The target was an Hpt domain-containing protein from Polaromonas.

Target sequence: MSRSRLELLQFMEAQRADYRRTLPEKMTQIEALWHDAQQAGEAPDKLGALERLAHSLHGTAGTYGFRDLSHAGHALELAVRALMDAGAAPTGAQQLQITQAINAVRLSLPSQSPLTLP

Starting binder: MSEEEKKVNKALELLIMFAVEMAILMLKEGKKLTLENLREQLKEVFKNLVDGKALSSEALKEKLKEVDPEEVFEEYKEKLKEAVKEFKEEEAKQ

In silico complex, binder last:
Amino acid sequence: MSRSRLELLQFMEAQRADYRRTLPEKMTQIEALWHDAQQAGEAPDKLGALERLAHSLHGTAGTYGFRDLSHAGHALELAVRALMDAGAAPTGAQQLQITQAINAVRLSLPSQSPLTLP
Amino acid sequence: MSEEEKKVNKALELLIMFAVEMAILMLKEGKKLTLENLREQLKEVFKNLVDGKALSSEALKEKLKEVDPEEVFEEYKEKLKEAVKEFKEEEAKQ
Repeated sequence: MSRSRLELLQFMEAQRADYRRTLPEKMTQIEALWHDAQQAGEAPDKLGALERLAHSLHGTAGTYGFRDLSHAGHALELAVRALMDAGAAPTGAQQLQITQAINAVRLSLPSQSPLTLP
Repeated sequence: MSEEEKKVNKALELLIMFAVEMAILMLKEGKKLTLENLREQLKEVFKNLVDGKALSSEALKEKLKEVDPEEVFEEYKEKLKEAVKEFKEEEAKQ
């Protein structure tokens, strides 16, 4: 492998590592937005913000090569959009769908220490 | 040029090369690798790199915002054409 190619690959891995470091805060934001969306009087603004964050996660994670994370972001975006389009409080099924999508995002976060699953 | 400016310019060069490589890879995986799709994909990649907030250097981020994806497309056009040609040859073998 040439020195120039090695330098590019090392740079690409550094960019992925930098992006990875932003993900815990993004995860916290996702959880906070969903929590807040379920509070009286806040749902439309918070659902909109959650959709935009999920959309951005889908595109940006994809660009950095985190395919599973990108797919999970897209699933969350679609679930939130469906709830927004319905214009009503979430049904139990919709709440479960969004919670499962958020869990998929959490499980798709790149990590150096794999979680031990039950 | 200061040592810091040299580092930022080198990082920008690598970031542009990264964007080009990712645009190619993403379109290959979608089986949509054409020159016109690369033009549009580069716009999306640069937008996502700016919006992703992963860049710790504000100087690099400001320089990246000034990059015109159309100019990158033209600068890298021969590399992009070769990637498209290689992809078409690979599909022909399938």

All structures and binding effects described here came from computation, not experiment.

## Variant 1: L14V/L55K

The starting binder served as the reference, the best design so far. Its L14 lay against target E7, L8 and F11, while L55 grazed target Q15. L14V/L55K was predicted to bind much more weakly and could not be placed reliably on the target. Valine may have been too short to span that patch, although the new lysine could also have contributed.

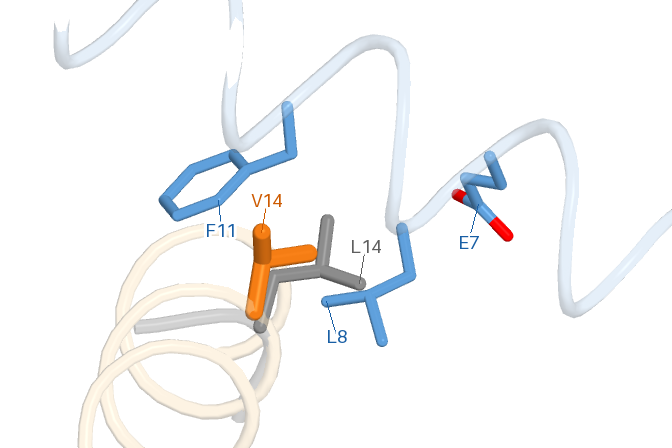
Binder substitution L14V is shown near target E7, L8 and F11, with the old side chain gray, the new one orange and target residues blue. Each close-up shows one of several predicted models, with close polar atoms joined by dashes; the text counts only contacts that most of the models share.

## Variant 2: L14V/M17R

L14V was next paired with M17R, which replaced a methionine resting on target L8. Predicted binding was again greatly reduced, with no dependable binding mode. The shared valine was the natural suspect, but arginine also brought a charge to a hydrophobic contact.

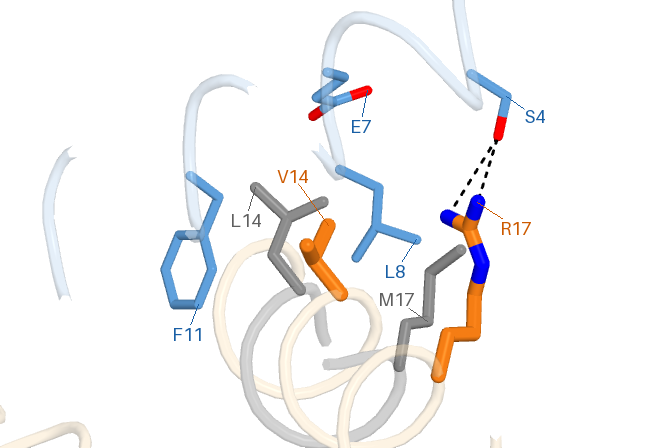
L14V and M17R are shown with target S4, E7, L8 and F11.

## Variant 3: Y76H/E78D

Y76 and E78, in the binder's fourth helix, had no persistent contact with the target. With Y76H/E78D the modelled interaction got stronger, and this variant became the reference. Neither new residue engaged the target, so the contacts did not explain the gain.

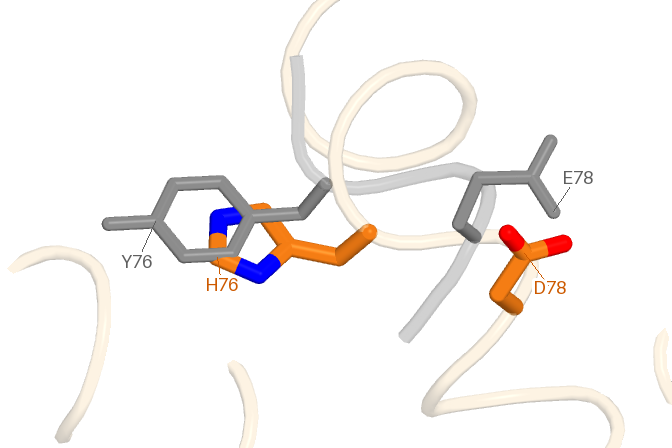
Y76H and E78D are shown, with no target residue near enough to draw.

## Variant 4: L15I/V45I

L15, in the binder's first helix, met target F11, and V45, in the second, met target T63. L15I/V45I was a far poorer predicted binder, and its position on the target was uncertain. Both substitutions preserved hydrophobicity, which suggested that shape mattered: isoleucine branches nearer the backbone than leucine and is larger than valine.

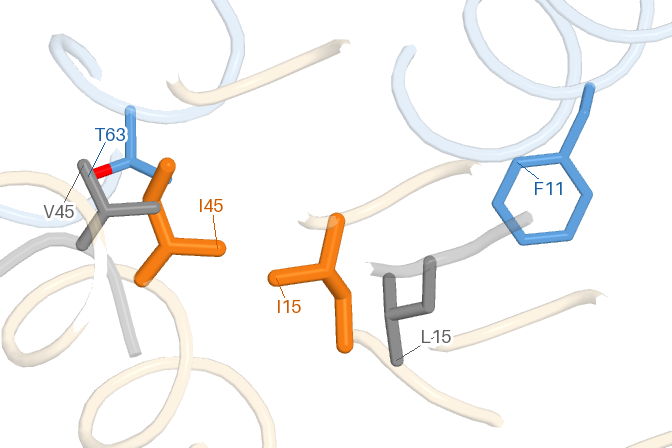
L15I and V45I are shown with target F11 and T63.

## Variant 5: E29H/A54K

Binder E29 formed a salt bridge with target R67, and A54, in a loop, sat against target Y19. The modelled interaction of E29H/A54K was much weaker, and no credible complex emerged. Lysine may have been too long for the space beside Y19, though its effect could not be separated from that of the histidine.

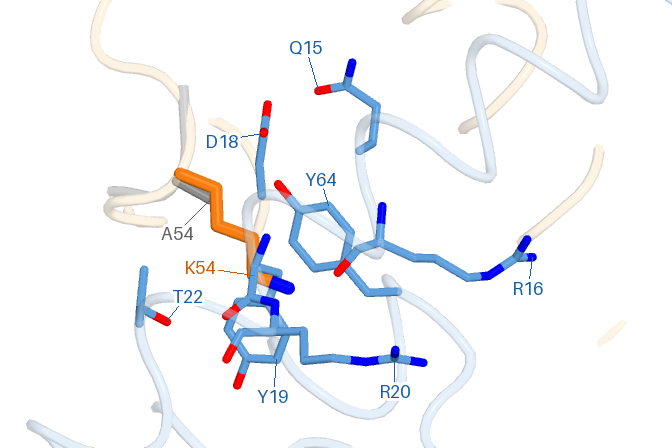
A54K is shown among target residues including Q15, D18, Y19, T22 and Y64.

## Variant 6: F18Y/A54V

Binder F18 nestled among target F11, M12, Q15 and Y64, and A54 adjoined target Y19. F18Y/A54V was predicted to bind more weakly.

Y18 kept only the M12 contact and added a hydrogen bond to the backbone of target T63, while V54 merely brushed target Q15 and Y64. Binder A11 gained contact with target F11, but M26 lost target G62 and T63, and V45 also lost T63. The extra hydroxyl or the bulkier loop residue may have shifted the binder at the expense of its packing.

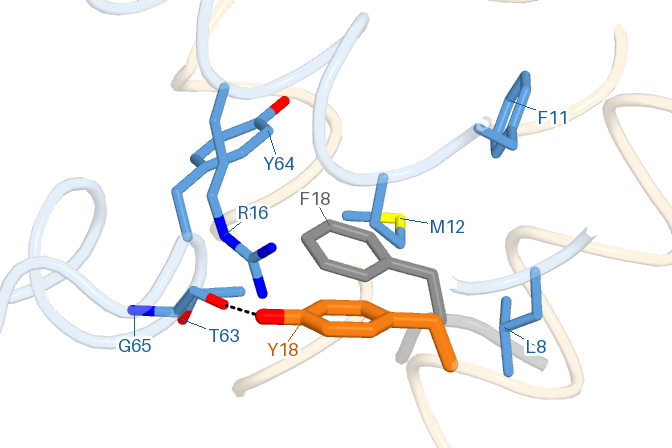
F18Y is shown among target residues including F11, M12, T63 and Y64.

## Variant 7: E21A/M26G

In the first helix, binder E21 touched target L8, and M26 covered target G62 and T63. Predicted binding fell steeply with E21A/M26G, leaving the arrangement of the complex unresolved. Both side chains were cut back, and glycine's flexibility may also have unsettled the helix carrying much of the interface.

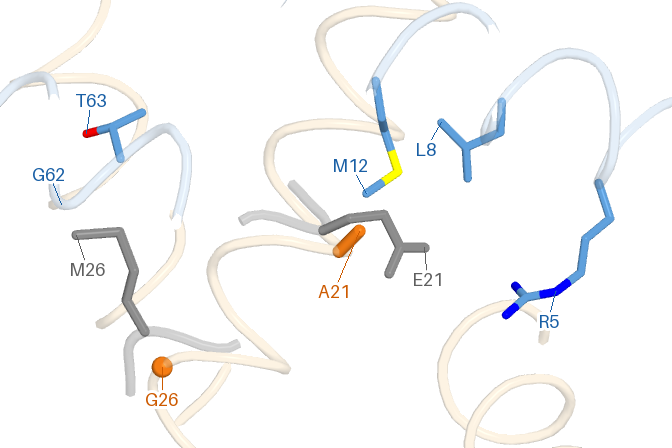
E21A and M26G are shown with target R5, L8, M12, G62 and T63.

## Variant 8: V50L/K53E

Neither V50, in the binder's second helix, nor K53, in the following loop, touched the target consistently. V50L/K53E was a better predicted binder and was carried forward as the reference. L50 still made no lasting contact, and E53 only skimmed target T22. Reversing the charge near target K26 might have helped, but no salt bridge appeared to support that explanation.

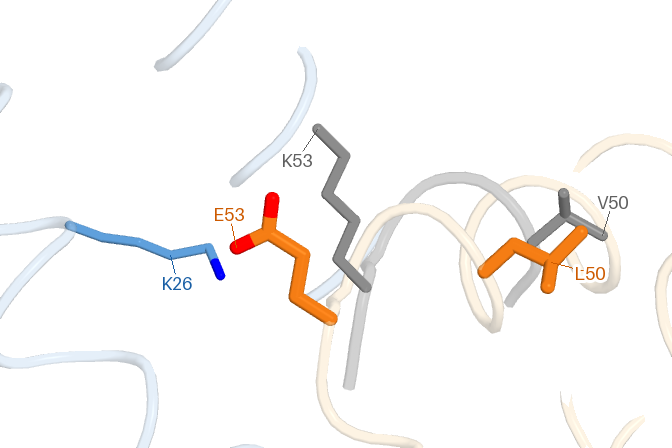
K53E and V50L are shown with target K26.

## Variant 9: E21D/E29D

Binder E21 and E29 formed salt bridges with target R5 and R67, respectively, and E29 also lay along the R67 side chain. E21D/E29D reduced predicted binding. Both salt bridges survived, but D29 no longer packed against R67, and binder F18 lost target Q15. Keeping the charges was not enough, perhaps because the shorter aspartates offered less surface for packing.

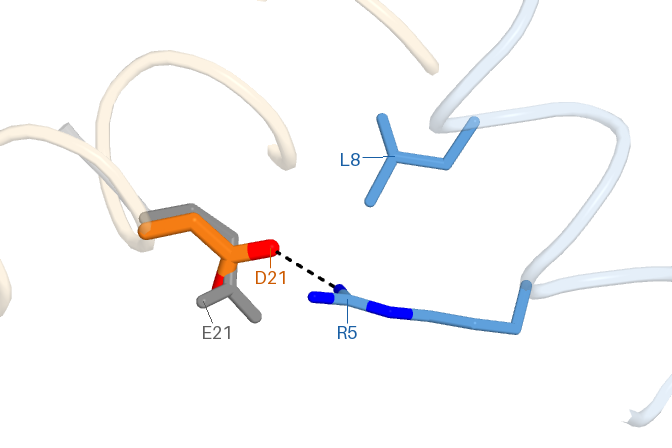
E21D is shown with target R5 and L8.

## Variant 10: M17L/A54R

Binder M17 leaned on target L8, and A54 fitted against target D18 and Y19. M17L/A54R was predicted to bind far more weakly.

L17 retained L8, whereas R54 found no stable partner despite the nearby aspartate. Binder F18 lost target Q15, and M26 and V45 both lost target T63. Every variant that enlarged A54 had now fared worse, suggesting limited room there, although each carried a second substitution.

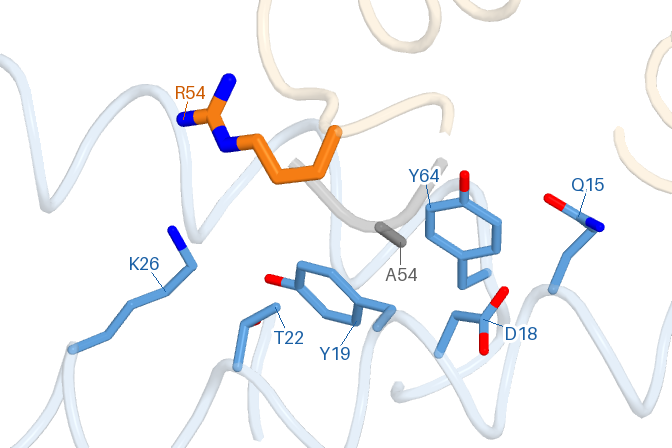
A54R is shown with target Q15, D18, Y19, T22, K26 and Y64.

## Variant 11: M17Q/E29L

M17Q/E29L replaced the binder methionine beside target L8 and the glutamate paired with target R67. Predicted binding improved, making this the new reference.

Q17 maintained contact with L8, and L29 rested against R67 without a salt bridge. Arginine has a hydrocarbon stem as well as a charged tip, and leucine may have suited that stem better than histidine or aspartate had. The salt bridge was dispensable here, but neither substitution could be credited alone.

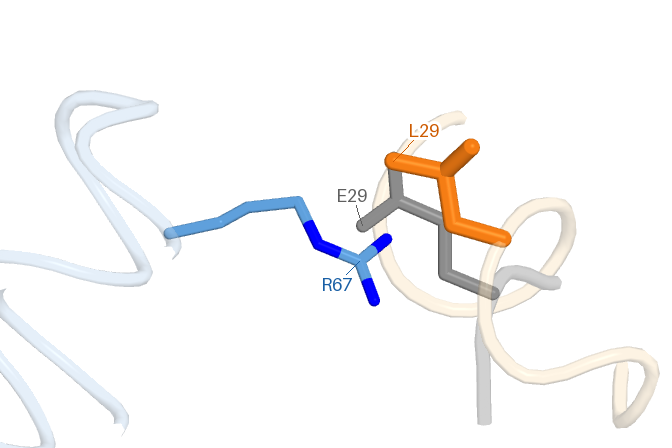
E29L is shown beside target R67.

## Variant 12: L15A/G52L

Binder L15 contacted target F11, and the backbone of G52, at the end of the second helix, hydrogen-bonded to target K26. The modelled interaction got much weaker with L15A/G52L, and no convincing placement was found. Alanine probably left F11 less covered, while leucine may have crowded the interface or disfavored a backbone shape available to glycine.

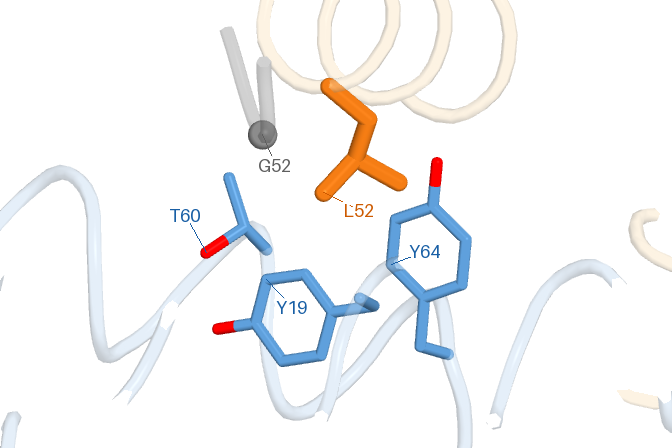
G52L is shown near target Y19, T60 and Y64.

## Variant 13: A11R/K47R

Binder A11 and K47 made only glancing contact with target F11 and H55, respectively. A11R/K47R was a poorer predicted binder.

R11 settled against F11, while R47 had no regular partner. Binder N48 and D51 gained hydrogen bonds to target T60 and S56, and E53 moved against target T22. However, binder F18 lost target Q15, and M26 lost target G62 and T63. The new contacts apparently did not repay a shift in the existing fit.

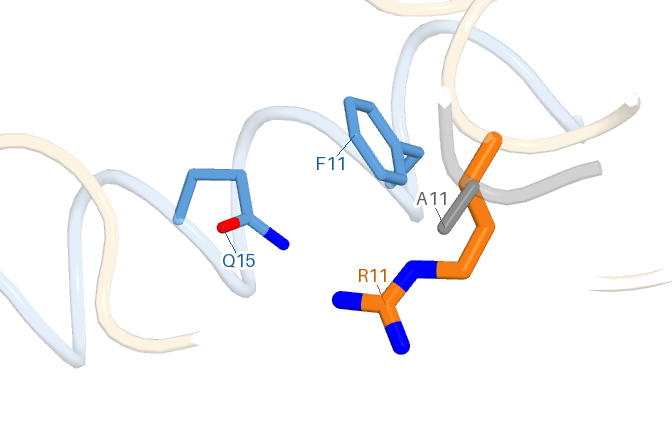
A11R is shown with target F11 and Q15.

## Variant 14: F18K/L49W

Binder F18 occupied the patch formed by target F11, M12, Q15 and Y64, and L49 abutted target T63 and Y64. Predicted binding was severely reduced for F18K/L49W, which had no well-defined docking position. Lysine put a charge in largely nonpolar surroundings, and tryptophan may have overfilled the adjacent space. Either could have disrupted the center of the interface.

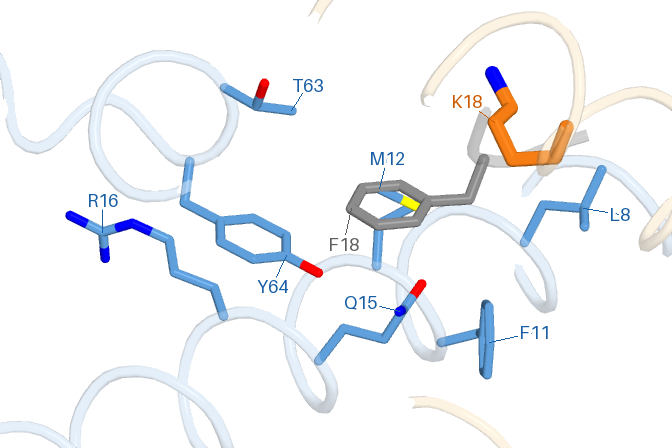
F18K is shown among target residues including F11, M12, Q15 and Y64.

## Variant 15: L14F/N48D

Binder L14 spanned target E7, L8 and F11. N48 lay over target G59, T60 and T63, hydrogen-bonding to the G59 backbone and to T63. L14F/N48D was predicted to bind much more weakly, with no trustworthy model of the complex. Aspartate lacks asparagine's side-chain hydrogen-bond donor, and phenylalanine, like valine earlier, may have been the wrong shape for position 14.

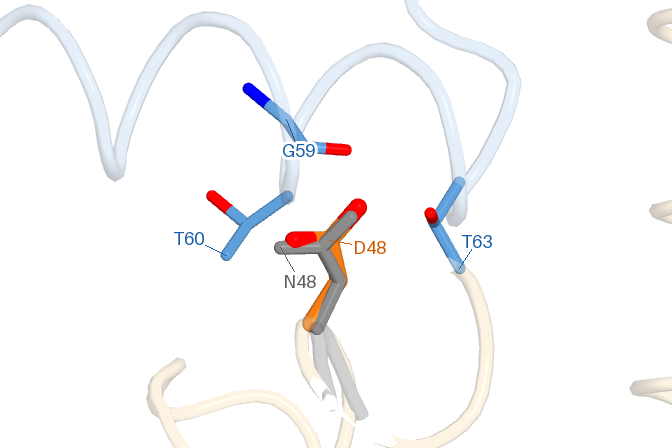
N48D is shown with target G59, T60 and T63.

## Variant 16: L15I/N48M

L15I/N48M altered the binder leucine against target F11 and the asparagine bonded to target G59 and T63. The modelled interaction weakened greatly, and the binder's placement was again doubtful. Methionine could not reproduce the amide's hydrogen bonds, but L15I had also appeared in an earlier large loss, so the cause remained ambiguous.

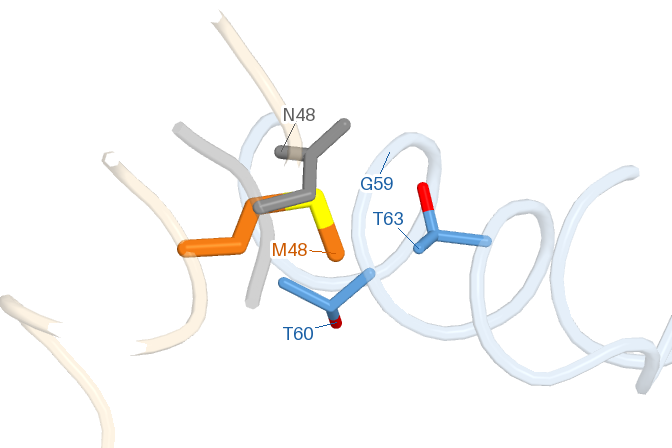
N48M is shown with target G59, T60 and T63.

## Variant 17: E21R/M26E

Binder E21 formed a salt bridge with target R5 and touched target L8, while M26 lay across target G62 and T63. Predicted binding was essentially unchanged by E21R/M26E, and the reference was retained.

R21 kept the L8 contact but placed a like charge near R5, and E26 only grazed G62 and T63. The contacts did not explain this tolerance. Compared with E21A/M26G, it suggested that long, helix-compatible side chains mattered more here than particular charges.

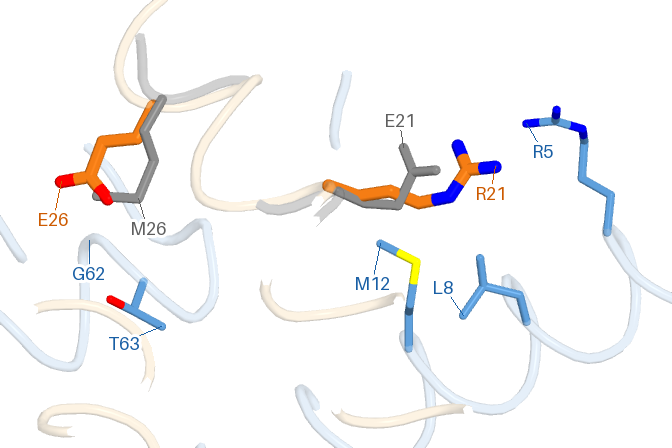
E21R and M26E are shown with target R5, L8, M12, G62 and T63.

## The resulting design and the target's preferences

The best design was variant 11, which combined Y76H/E78D, V50L/K53E and M17Q/E29L. It was predicted to bind much more tightly than the starting binder, with a confidently modelled interface.

Final binder: MSEEEKKVNKALELLIQFAVEMAILMLKLGKKLTLENLREQLKEVFKNLLDGEALSSEALKEKLKEVDPEEVFEEHKDKLKEAVKEFKEEEAKQ

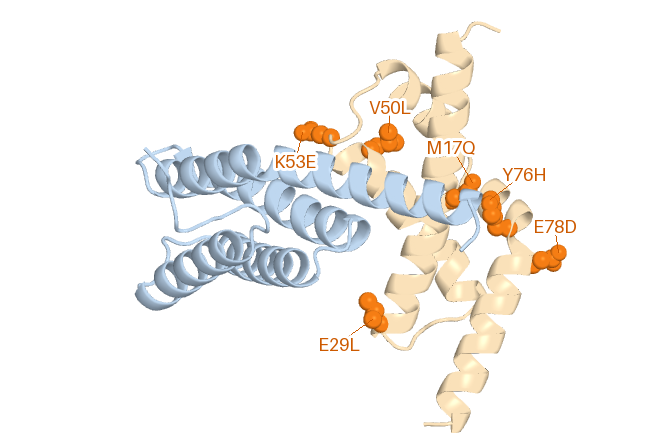
The final complex is shown with the target pale blue, the binder pale orange and the side chains that differ from the start as orange spheres.

Because substitutions came in pairs, preferences at single positions remained inferences. The predictions favored a closely fitted hydrophobic core: binder leucines at 14 and 15 against target F11, phenylalanine at 18 between target M12 and Y64, and V45 and L49 against target T63. Beside this core, they favored asparagine at binder position 48 for hydrogen bonding to target G59 and T63, glycine at 52 with its backbone bonded to target K26, and a small alanine at 54 against target D18 and Y19.

The margins allowed more latitude. The best design placed Q17 against target L8 and L29 against target R67. It retained salt bridges from K10 to target E7, which was untested, and from E21 to target R5, which appeared dispensable. The predictions argued against reshaping or charging the core, removing the amide at 48, enlarging 52 or 54, and cutting back 21 and 26 together, even where a substitution looked conservative or offered a new hydrogen bond.